# Mutating a nanobody against a DUF2794 domain-containing protein

Target, a DUF2794 domain-containing protein from Alphaproteobacteria: MARLPPEDAVSQPPRRTIFFDRRELGAILSAYGRGVAQGDWKDYAMDALSDRALFSIYRRASENPLYQIEKRPELANRQGAWAILSAQGMVLRRGRDLATLLRFFDRKRFALIGE

Starting nanobody, numbered sequentially along the chain: EVQLVESGGGVVQPGGSLRLSCAASGFIFEIYRMYWYRQAAGIERELIASIAIFETPEYVKSVKGRFTISRDNSENTMYLQMNSLRAEDTGLYYCAKGKRAGAFDPFAPPEGMDYWGQGTLVTVSS

Every structure and outcome here is a computational prediction, and no binding has been measured.

## Trial 1: F54->S

Problem. Binder F54, in CDR2, rests against Y32 and G33 on a target helix. How does serine there compare with the parent sequence, meaning the best design so far?

Solution. The variant underperforms in silico and is dropped. It has no reliable predicted placement on the target. Glycine leaves a flat patch on a helix, which a ring probably covers better than a small polar group can.

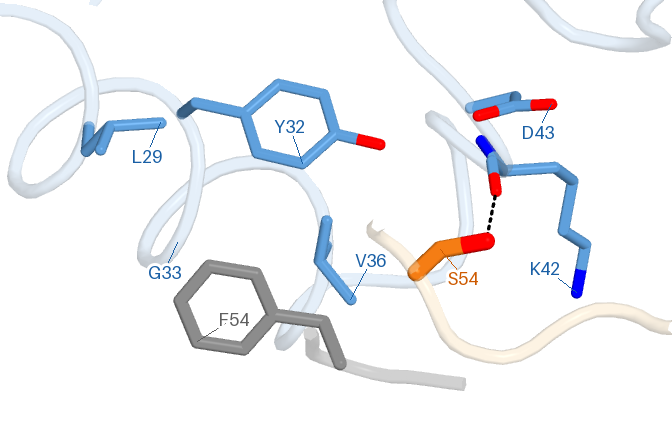
F54->S near target Y32, G33 and V36, with the old side chain gray, the new one orange and target residues blue. Throughout, dashed lines are the polar contacts of just the one model drawn; some don't hold up in repeat predictions, and the text doesn't count them.

## Trial 2: R100->W

Problem. In CDR3, binder R100 forms a salt bridge with target D47. What happens when tryptophan takes its place?

Solution. Tryptophan underperforms in silico, so arginine stays. The modelled complex is uncertain, but a neutral ring cannot pair charges with D47, which is a likely cost.

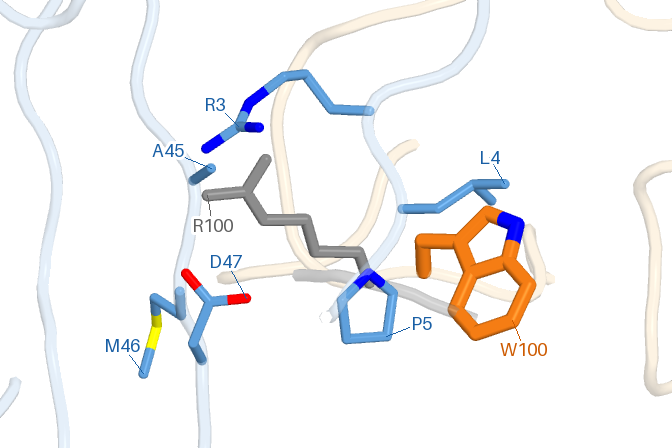
R100->W beside target A45, M46 and D47.

## Trial 3: A103->S

Problem. Binder A103, in CDR3, lies against target Y44, and their backbones are hydrogen-bonded. What does adding a hydroxyl do?

Solution. Serine outperforms alanine in silico by a wide margin and joins the parent sequence. It keeps alanine's contacts and adds hydrogen bonds to target D43 and the Y44 backbone. Elsewhere, binder E30 gains contact with target L29. Serine seems small enough to preserve the backbone pairing while satisfying polar groups along this strand.

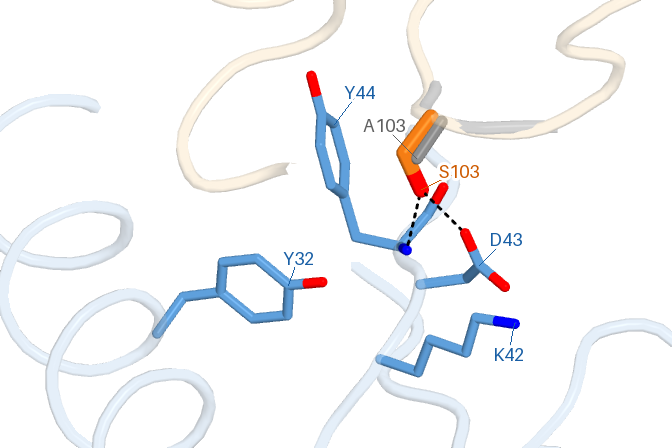
A103->S beside target D43 and Y44.

## Trial 4: F54->S/R100->K

Problem. Binder F54 now covers target Y32, G33 and V36, while R100 pairs with target D47. How do serine and lysine fare in their places?

Solution. Together they underperform heavily in silico and are discarded. No dependable binding arrangement emerges. Lysine keeps the positive charge, and F54->S was already unfavorable alone, so the lost ring may explain much of this. Lysine's own effect cannot be separated.

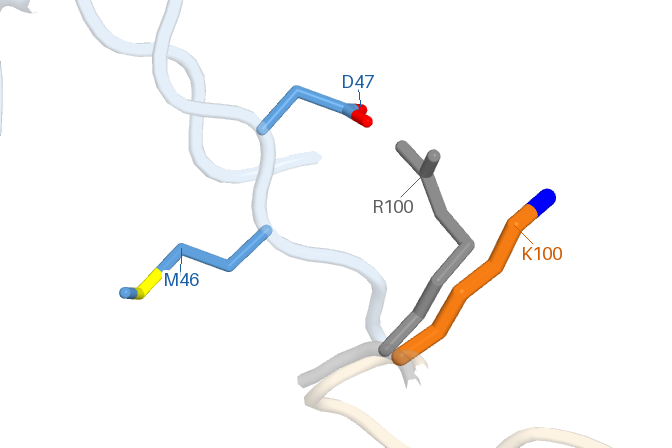
R100->K near target M46 and D47, overlaid on the parent's pose.

## Trial 5: F104->L

Problem. The ring of binder F104, in CDR3, touches target D43, Y44, A45, Y58 and A61. How does the smaller, still hydrophobic leucine compare?

Solution. In silico it underperforms, and the parent sequence stands. L104 holds on to target D43, A45 and Y58 but loses Y44 and A61, and binder E30 parts from target L29. In this setting, leucine appears to fill the site less completely.

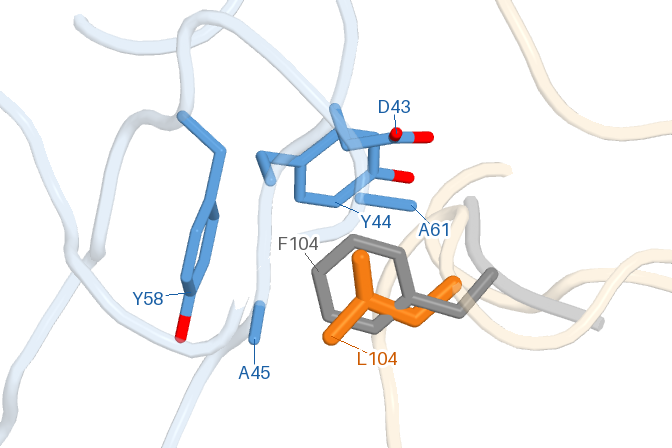
F104->L among target D43, Y44, A45, Y58 and A61.

## Trial 6: I31->Y/F104->N

Problem. Binder I31, in CDR1, contacts target L25 and M46 and makes a backbone hydrogen bond to Y44. Binder F104 occupies the patch around target A45 and Y58. What follows from tyrosine at 31 and asparagine at 104?

Solution. The pair greatly underperforms in silico and is set aside, with no trustworthy pose to inspect. Tyrosine might crowd its site, and asparagine might be too polar for the patch, but neither mutation is tested alone.

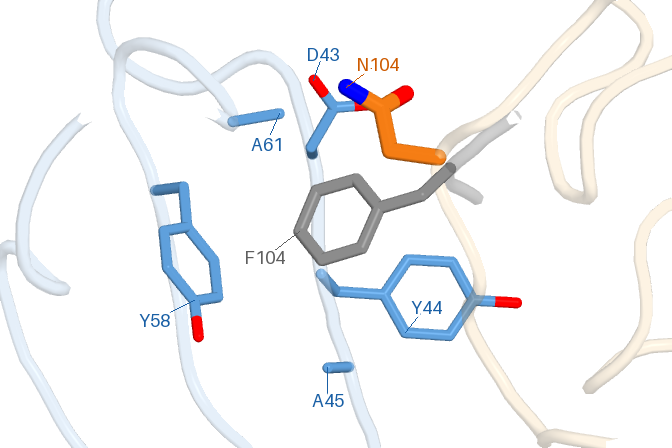
F104->N near target A45, Y58 and A61, overlaid on the parent's pose.

## Trial 7: I28->T

Problem. Binder I28, in CDR1, leans on target L25. What is the effect of threonine, which is similarly branched but smaller and more polar?

Solution. Threonine underperforms in silico and is not kept. It only grazes L25, while binder E30 loses target L29 and binder F54 loses target V36. A hydrophobic contact here may help seat the other loop residues along the helix.

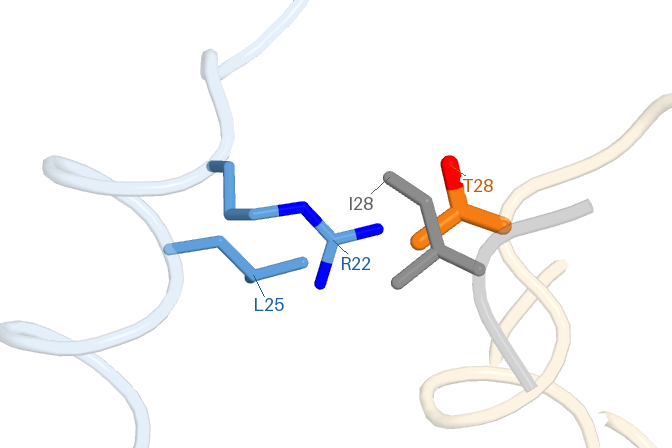
I28->T beside target R22 and L25.

## Trial 8: S103->P/F104->L

Problem. Binder S103 hydrogen-bonds to target D43 and Y44, and its neighbor F104 reaches from that strand to target Y58 and A61. How does a proline and leucine pair perform here?

Solution. It underperforms sharply in silico, leaving the parent sequence unchanged. The binder's position is unresolved. Proline has neither a backbone NH nor a hydroxyl, so it plausibly disrupts bonding to the strand, though leucine may contribute too.

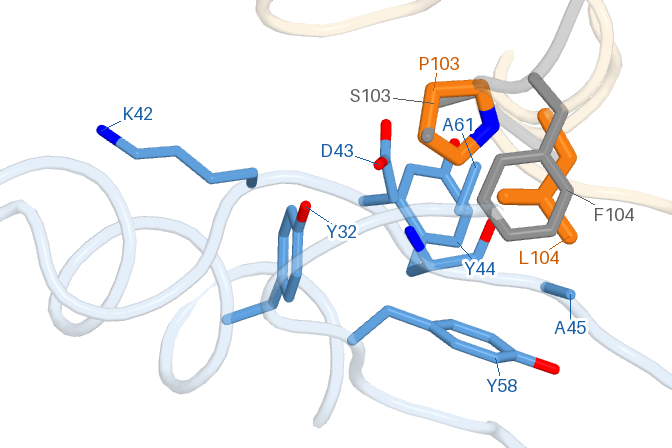
S103->P/F104->L near target D43, Y44, Y58 and A61.

## Trial 9: F104->L/G112->A

Problem. Binder F104 contacts target D43, Y44, A45, Y58 and A61, whereas G112, later in CDR3, has no persistent target contact. What happens when leucine at 104 comes with alanine at 112?

Solution. The combination outperforms the parent sequence in silico, and both mutations are carried forward. L104 touches target D43, A45, Y58 and A61, although binder F54 loses target V36. Because F104->L alone underperformed on the same parent, A112 makes the difference in this pairing. Alanine is less flexible than glycine and may steady the loop in a shape that suits leucine. Its effect alongside F104 is unknown.

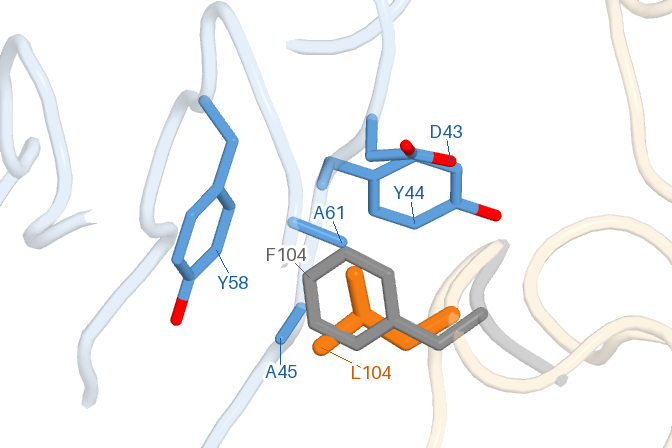
F104->L among target D43, Y44, A45, Y58 and A61.

## Trial 10: S103->V/L104->V

Problem. Binder S103 bonds to target D43 and Y44, and L104 sits against target D43, A45, Y58 and A61. What if both become valine?

Solution. The variant underperforms by a large margin in silico and is rejected. Its contacts cannot be read with confidence. Valine lacks serine's hydroxyl, is shorter than leucine and branches next to the backbone, any of which could spoil the fit.

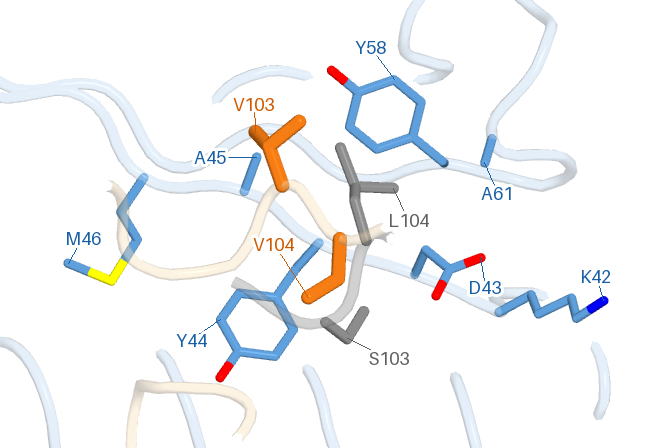
S103->V/L104->V near target D43, Y44, A45 and Y58, overlaid on the parent's pose.

## Trial 11: I31->L/R100->T

Problem. The side chain of binder I31 meets target L25 and M46, and R100 supplies the salt bridge to target D47. How do leucine at 31 and threonine at 100 compare?

Solution. In silico, they strongly underperform, and neither is retained. L31 keeps the old contacts, including the backbone bond to target Y44, and adds target L29. T100 makes no lasting contact. Binder F54 regains target V36, while binder L104 loses target A45. The missing salt bridge is the likelier cause, although this trial does not isolate it.

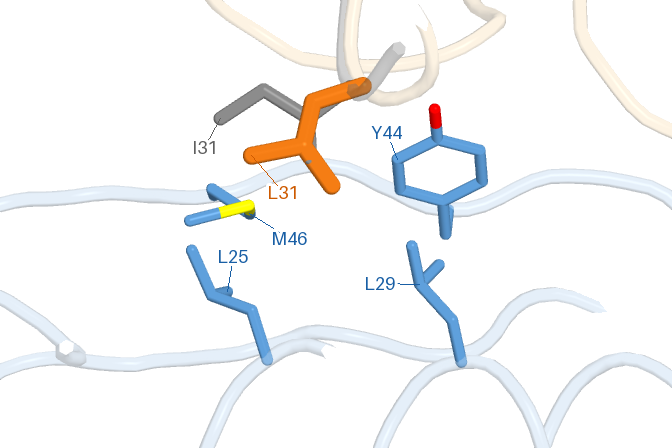
I31->L among target L25, L29, Y44 and M46.

## Trial 12: S103->F

Problem. Binder S103 nestles against target Y44 and hydrogen-bonds to both it and D43. What does phenylalanine do there?

Solution. Phenylalanine underperforms severely in silico, so serine remains. No convincing complex is predicted. The ring removes the hydroxyl and is probably too large for a spot where the backbones meet. Alanine also lacks a hydroxyl yet pairs with Y44, which points to size as part of the trouble.

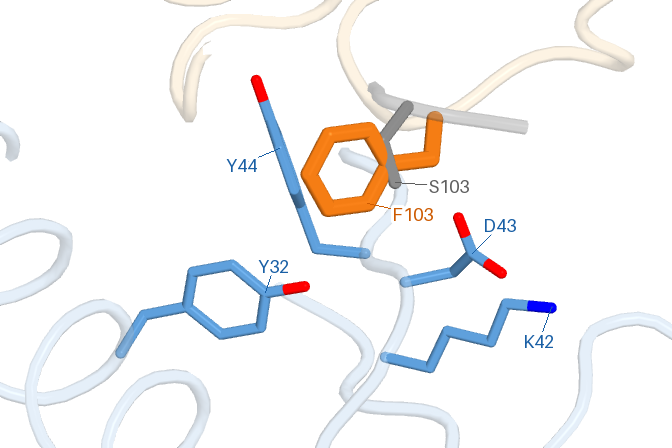
S103->F near target Y32, D43 and Y44, overlaid on the parent's pose.

## Trial 13: R100->Y

Problem. Binder R100 offers a positive charge to target D47. How does tyrosine, a neutral hydrogen-bond donor, fare instead?

Solution. It greatly underperforms arginine in silico and is dropped, with its placement left in doubt. Like the tryptophan and threonine variants, it suggests that D47 favors a long, positively charged partner.

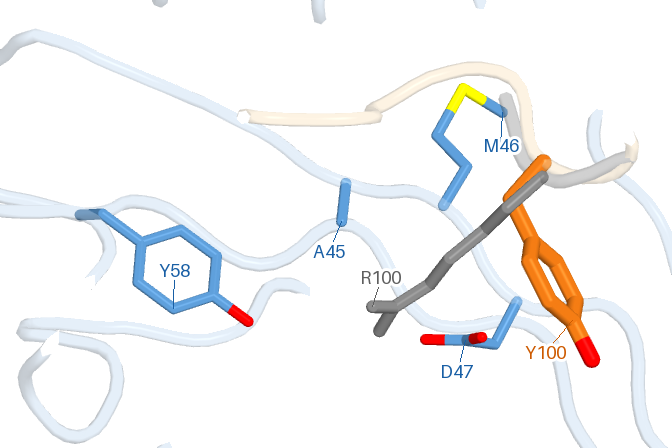
R100->Y near target A45, M46 and D47, overlaid on the parent's pose.

## Trial 14: E58->K

Problem. Binder E58, in CDR2, makes no consistent contact with the target. What comes of reversing its charge?

Solution. Lysine outperforms glutamate in silico and enters the parent sequence. K58 has no consistent contact either. Binder F54 recovers target V36, and binder A101 stops packing against target M46. These shifts do not clearly explain the gain. A longer-range charge effect is possible, since binder E55 in the same loop lies near the like-charged target D43.

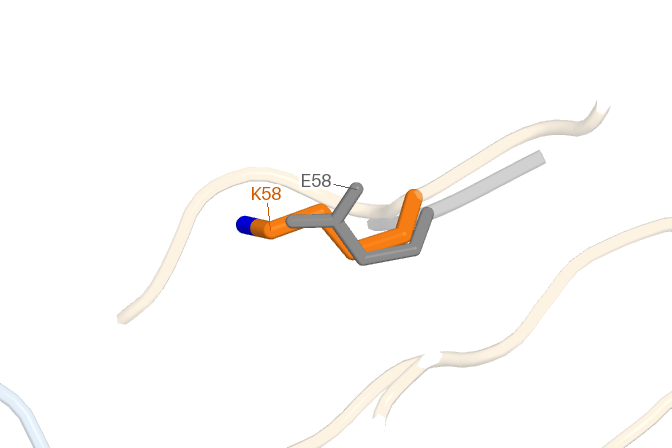
E58->K, with no target residue close enough to be drawn.

## Trial 15: T56->S

Problem. Binder T56, also in CDR2, has no stable partner on the target. What does removing its methyl group do?

Solution. The variant roughly matches the parent sequence in silico, and threonine stays. S56 likewise finds no stable partner, so the methyl group seems to matter little.

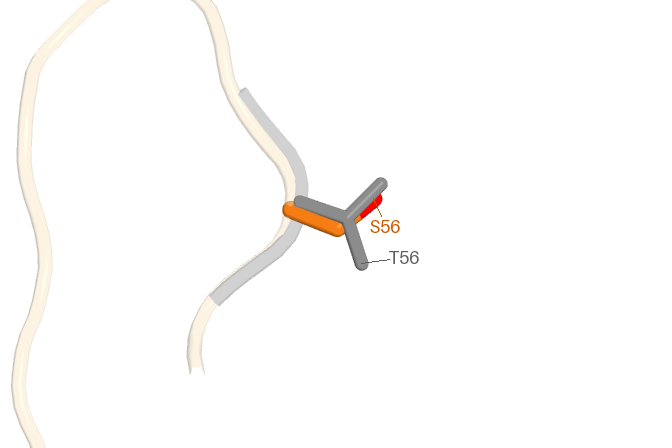
T56->S, with no target residue near enough to appear.

## Trial 16: F54->S/S103->I

Problem. Binder F54 lies over target Y32, G33 and V36, while S103 bonds to target D43 and Y44. What results from serine at 54 and isoleucine at 103?

Solution. This design underperforms heavily in silico and is discarded. The prediction settles on no reliable arrangement. The mutations probably disturb helix packing and strand bonding at once, in unknown proportions.

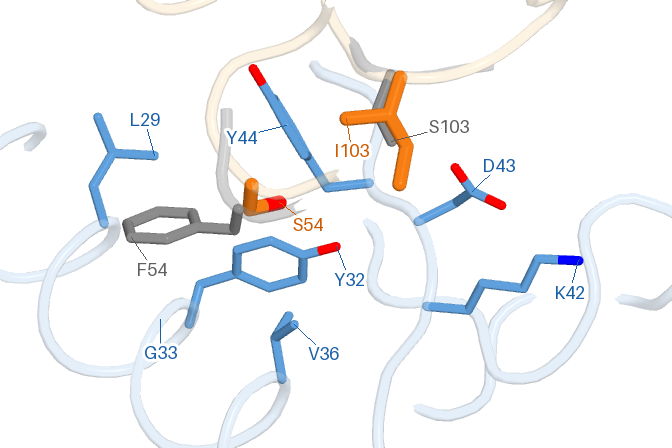
F54->S/S103->I near target Y32, G33, V36, D43 and Y44, overlaid on the parent's pose.

## Trial 17: G102->F/L104->M

Problem. Binder G102, in CDR3, only brushes target Y44 and A45, and L104 now contacts target D43, Y58 and A61. How do phenylalanine at 102 and methionine at 104 perform?

Solution. They underperform by a wide margin in silico, and the parent sequence holds. There is no credible pose to examine. A ring at 102 may crowd the strand or alter the loop's bend, but methionine's share cannot be judged.

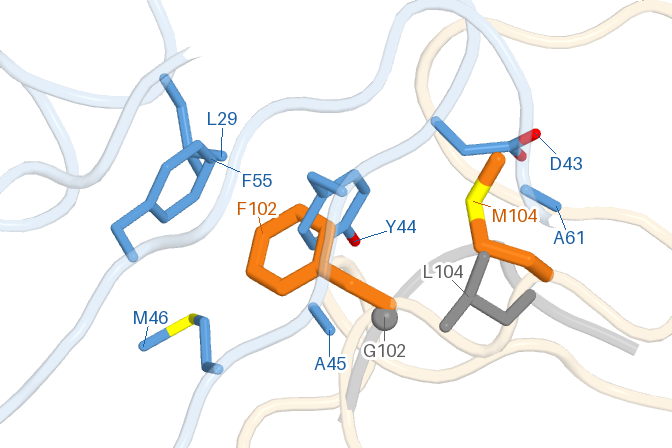
G102->F/L104->M near target D43, Y44, A45 and A61, overlaid on the parent's pose.

## Trial 18: G102->Y

Problem. Binder G102 makes just glancing contact with target Y44 and A45. What happens when tyrosine there is the only mutation?

Solution. Tyrosine underperforms sharply in silico, so glycine is kept. The complex is again uncertain, but a large ring at 102 is evidently enough to cause the drop. Glycine may allow a close approach or a backbone turn that aromatic residues cannot, so light contact need not mean spare room.

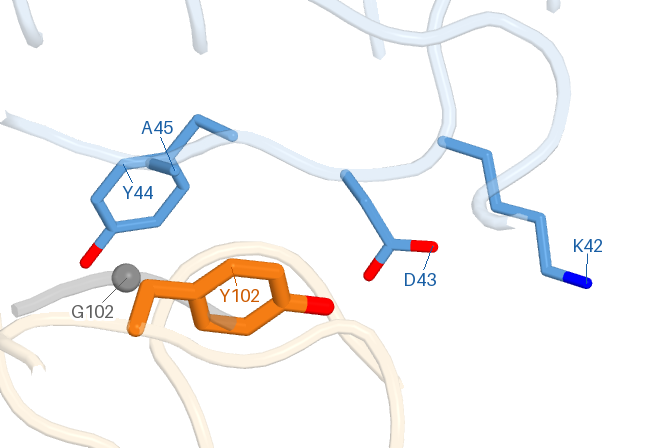
G102->Y near target D43, Y44 and A45, overlaid on the parent's pose.

## The final design: E58->K/A103->S/F104->L/G112->A

The best design carries these mutations and far outperforms the starting nanobody in silico, with a confidently predicted interface.

Final sequence: EVQLVESGGGVVQPGGSLRLSCAASGFIFEIYRMYWYRQAAGIERELIASIAIFETPKYVKSVKGRFTISRDNSENTMYLQMNSLRAEDTGLYYCAKGKRAGSLDPFAPPEAMDYWGQGTLVTVSS

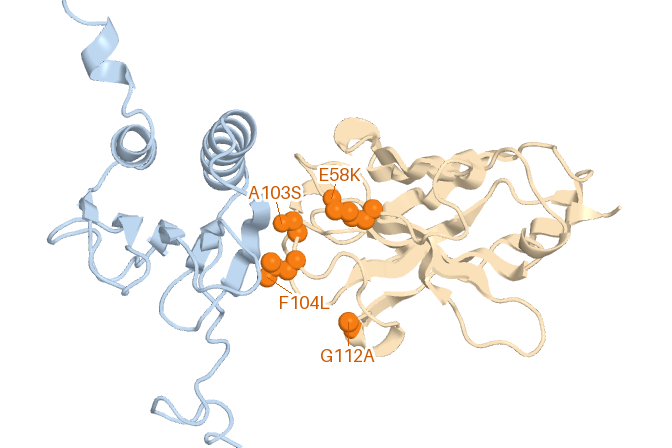
The whole final complex, with the target pale blue, the binder pale orange and the side chains that differ from the start as orange spheres.

## What this target wants from a binder

The predictions favor a CDR3 that runs closely along the target strand from D43 to D47, with the backbones of binder A101 and S103 bonded to target M46 and Y44, respectively. Position 103 does best with serine, which is small and adds hydrogen bonds of its own. Arginine at 100 complements target D47, and glycine suits 102. Position 104 favors a hydrophobic side chain against target Y58 and A61, with leucine coming out ahead only in the company of binder A112.

On the target's helical surface, the predictions favor hydrophobic cover, notably binder F54 over Y32, G33 and V36. In the final model, binder I53 meets target L29 and Y44, binder E30 touches L29, and binder I31 contacts M46 and bonds to Y44. Isoleucine is also preferred to threonine at binder position 28. Away from direct contact, lysine is favored over glutamate at 58, while 56 accepts threonine or serine.

The predictions disfavor neutral replacements for binder R100, aromatic rings at 102 or 103, and serine at 54. Proline, valine and isoleucine at 103, and asparagine, valine and methionine at 104, also merit caution, though each appears only alongside another mutation.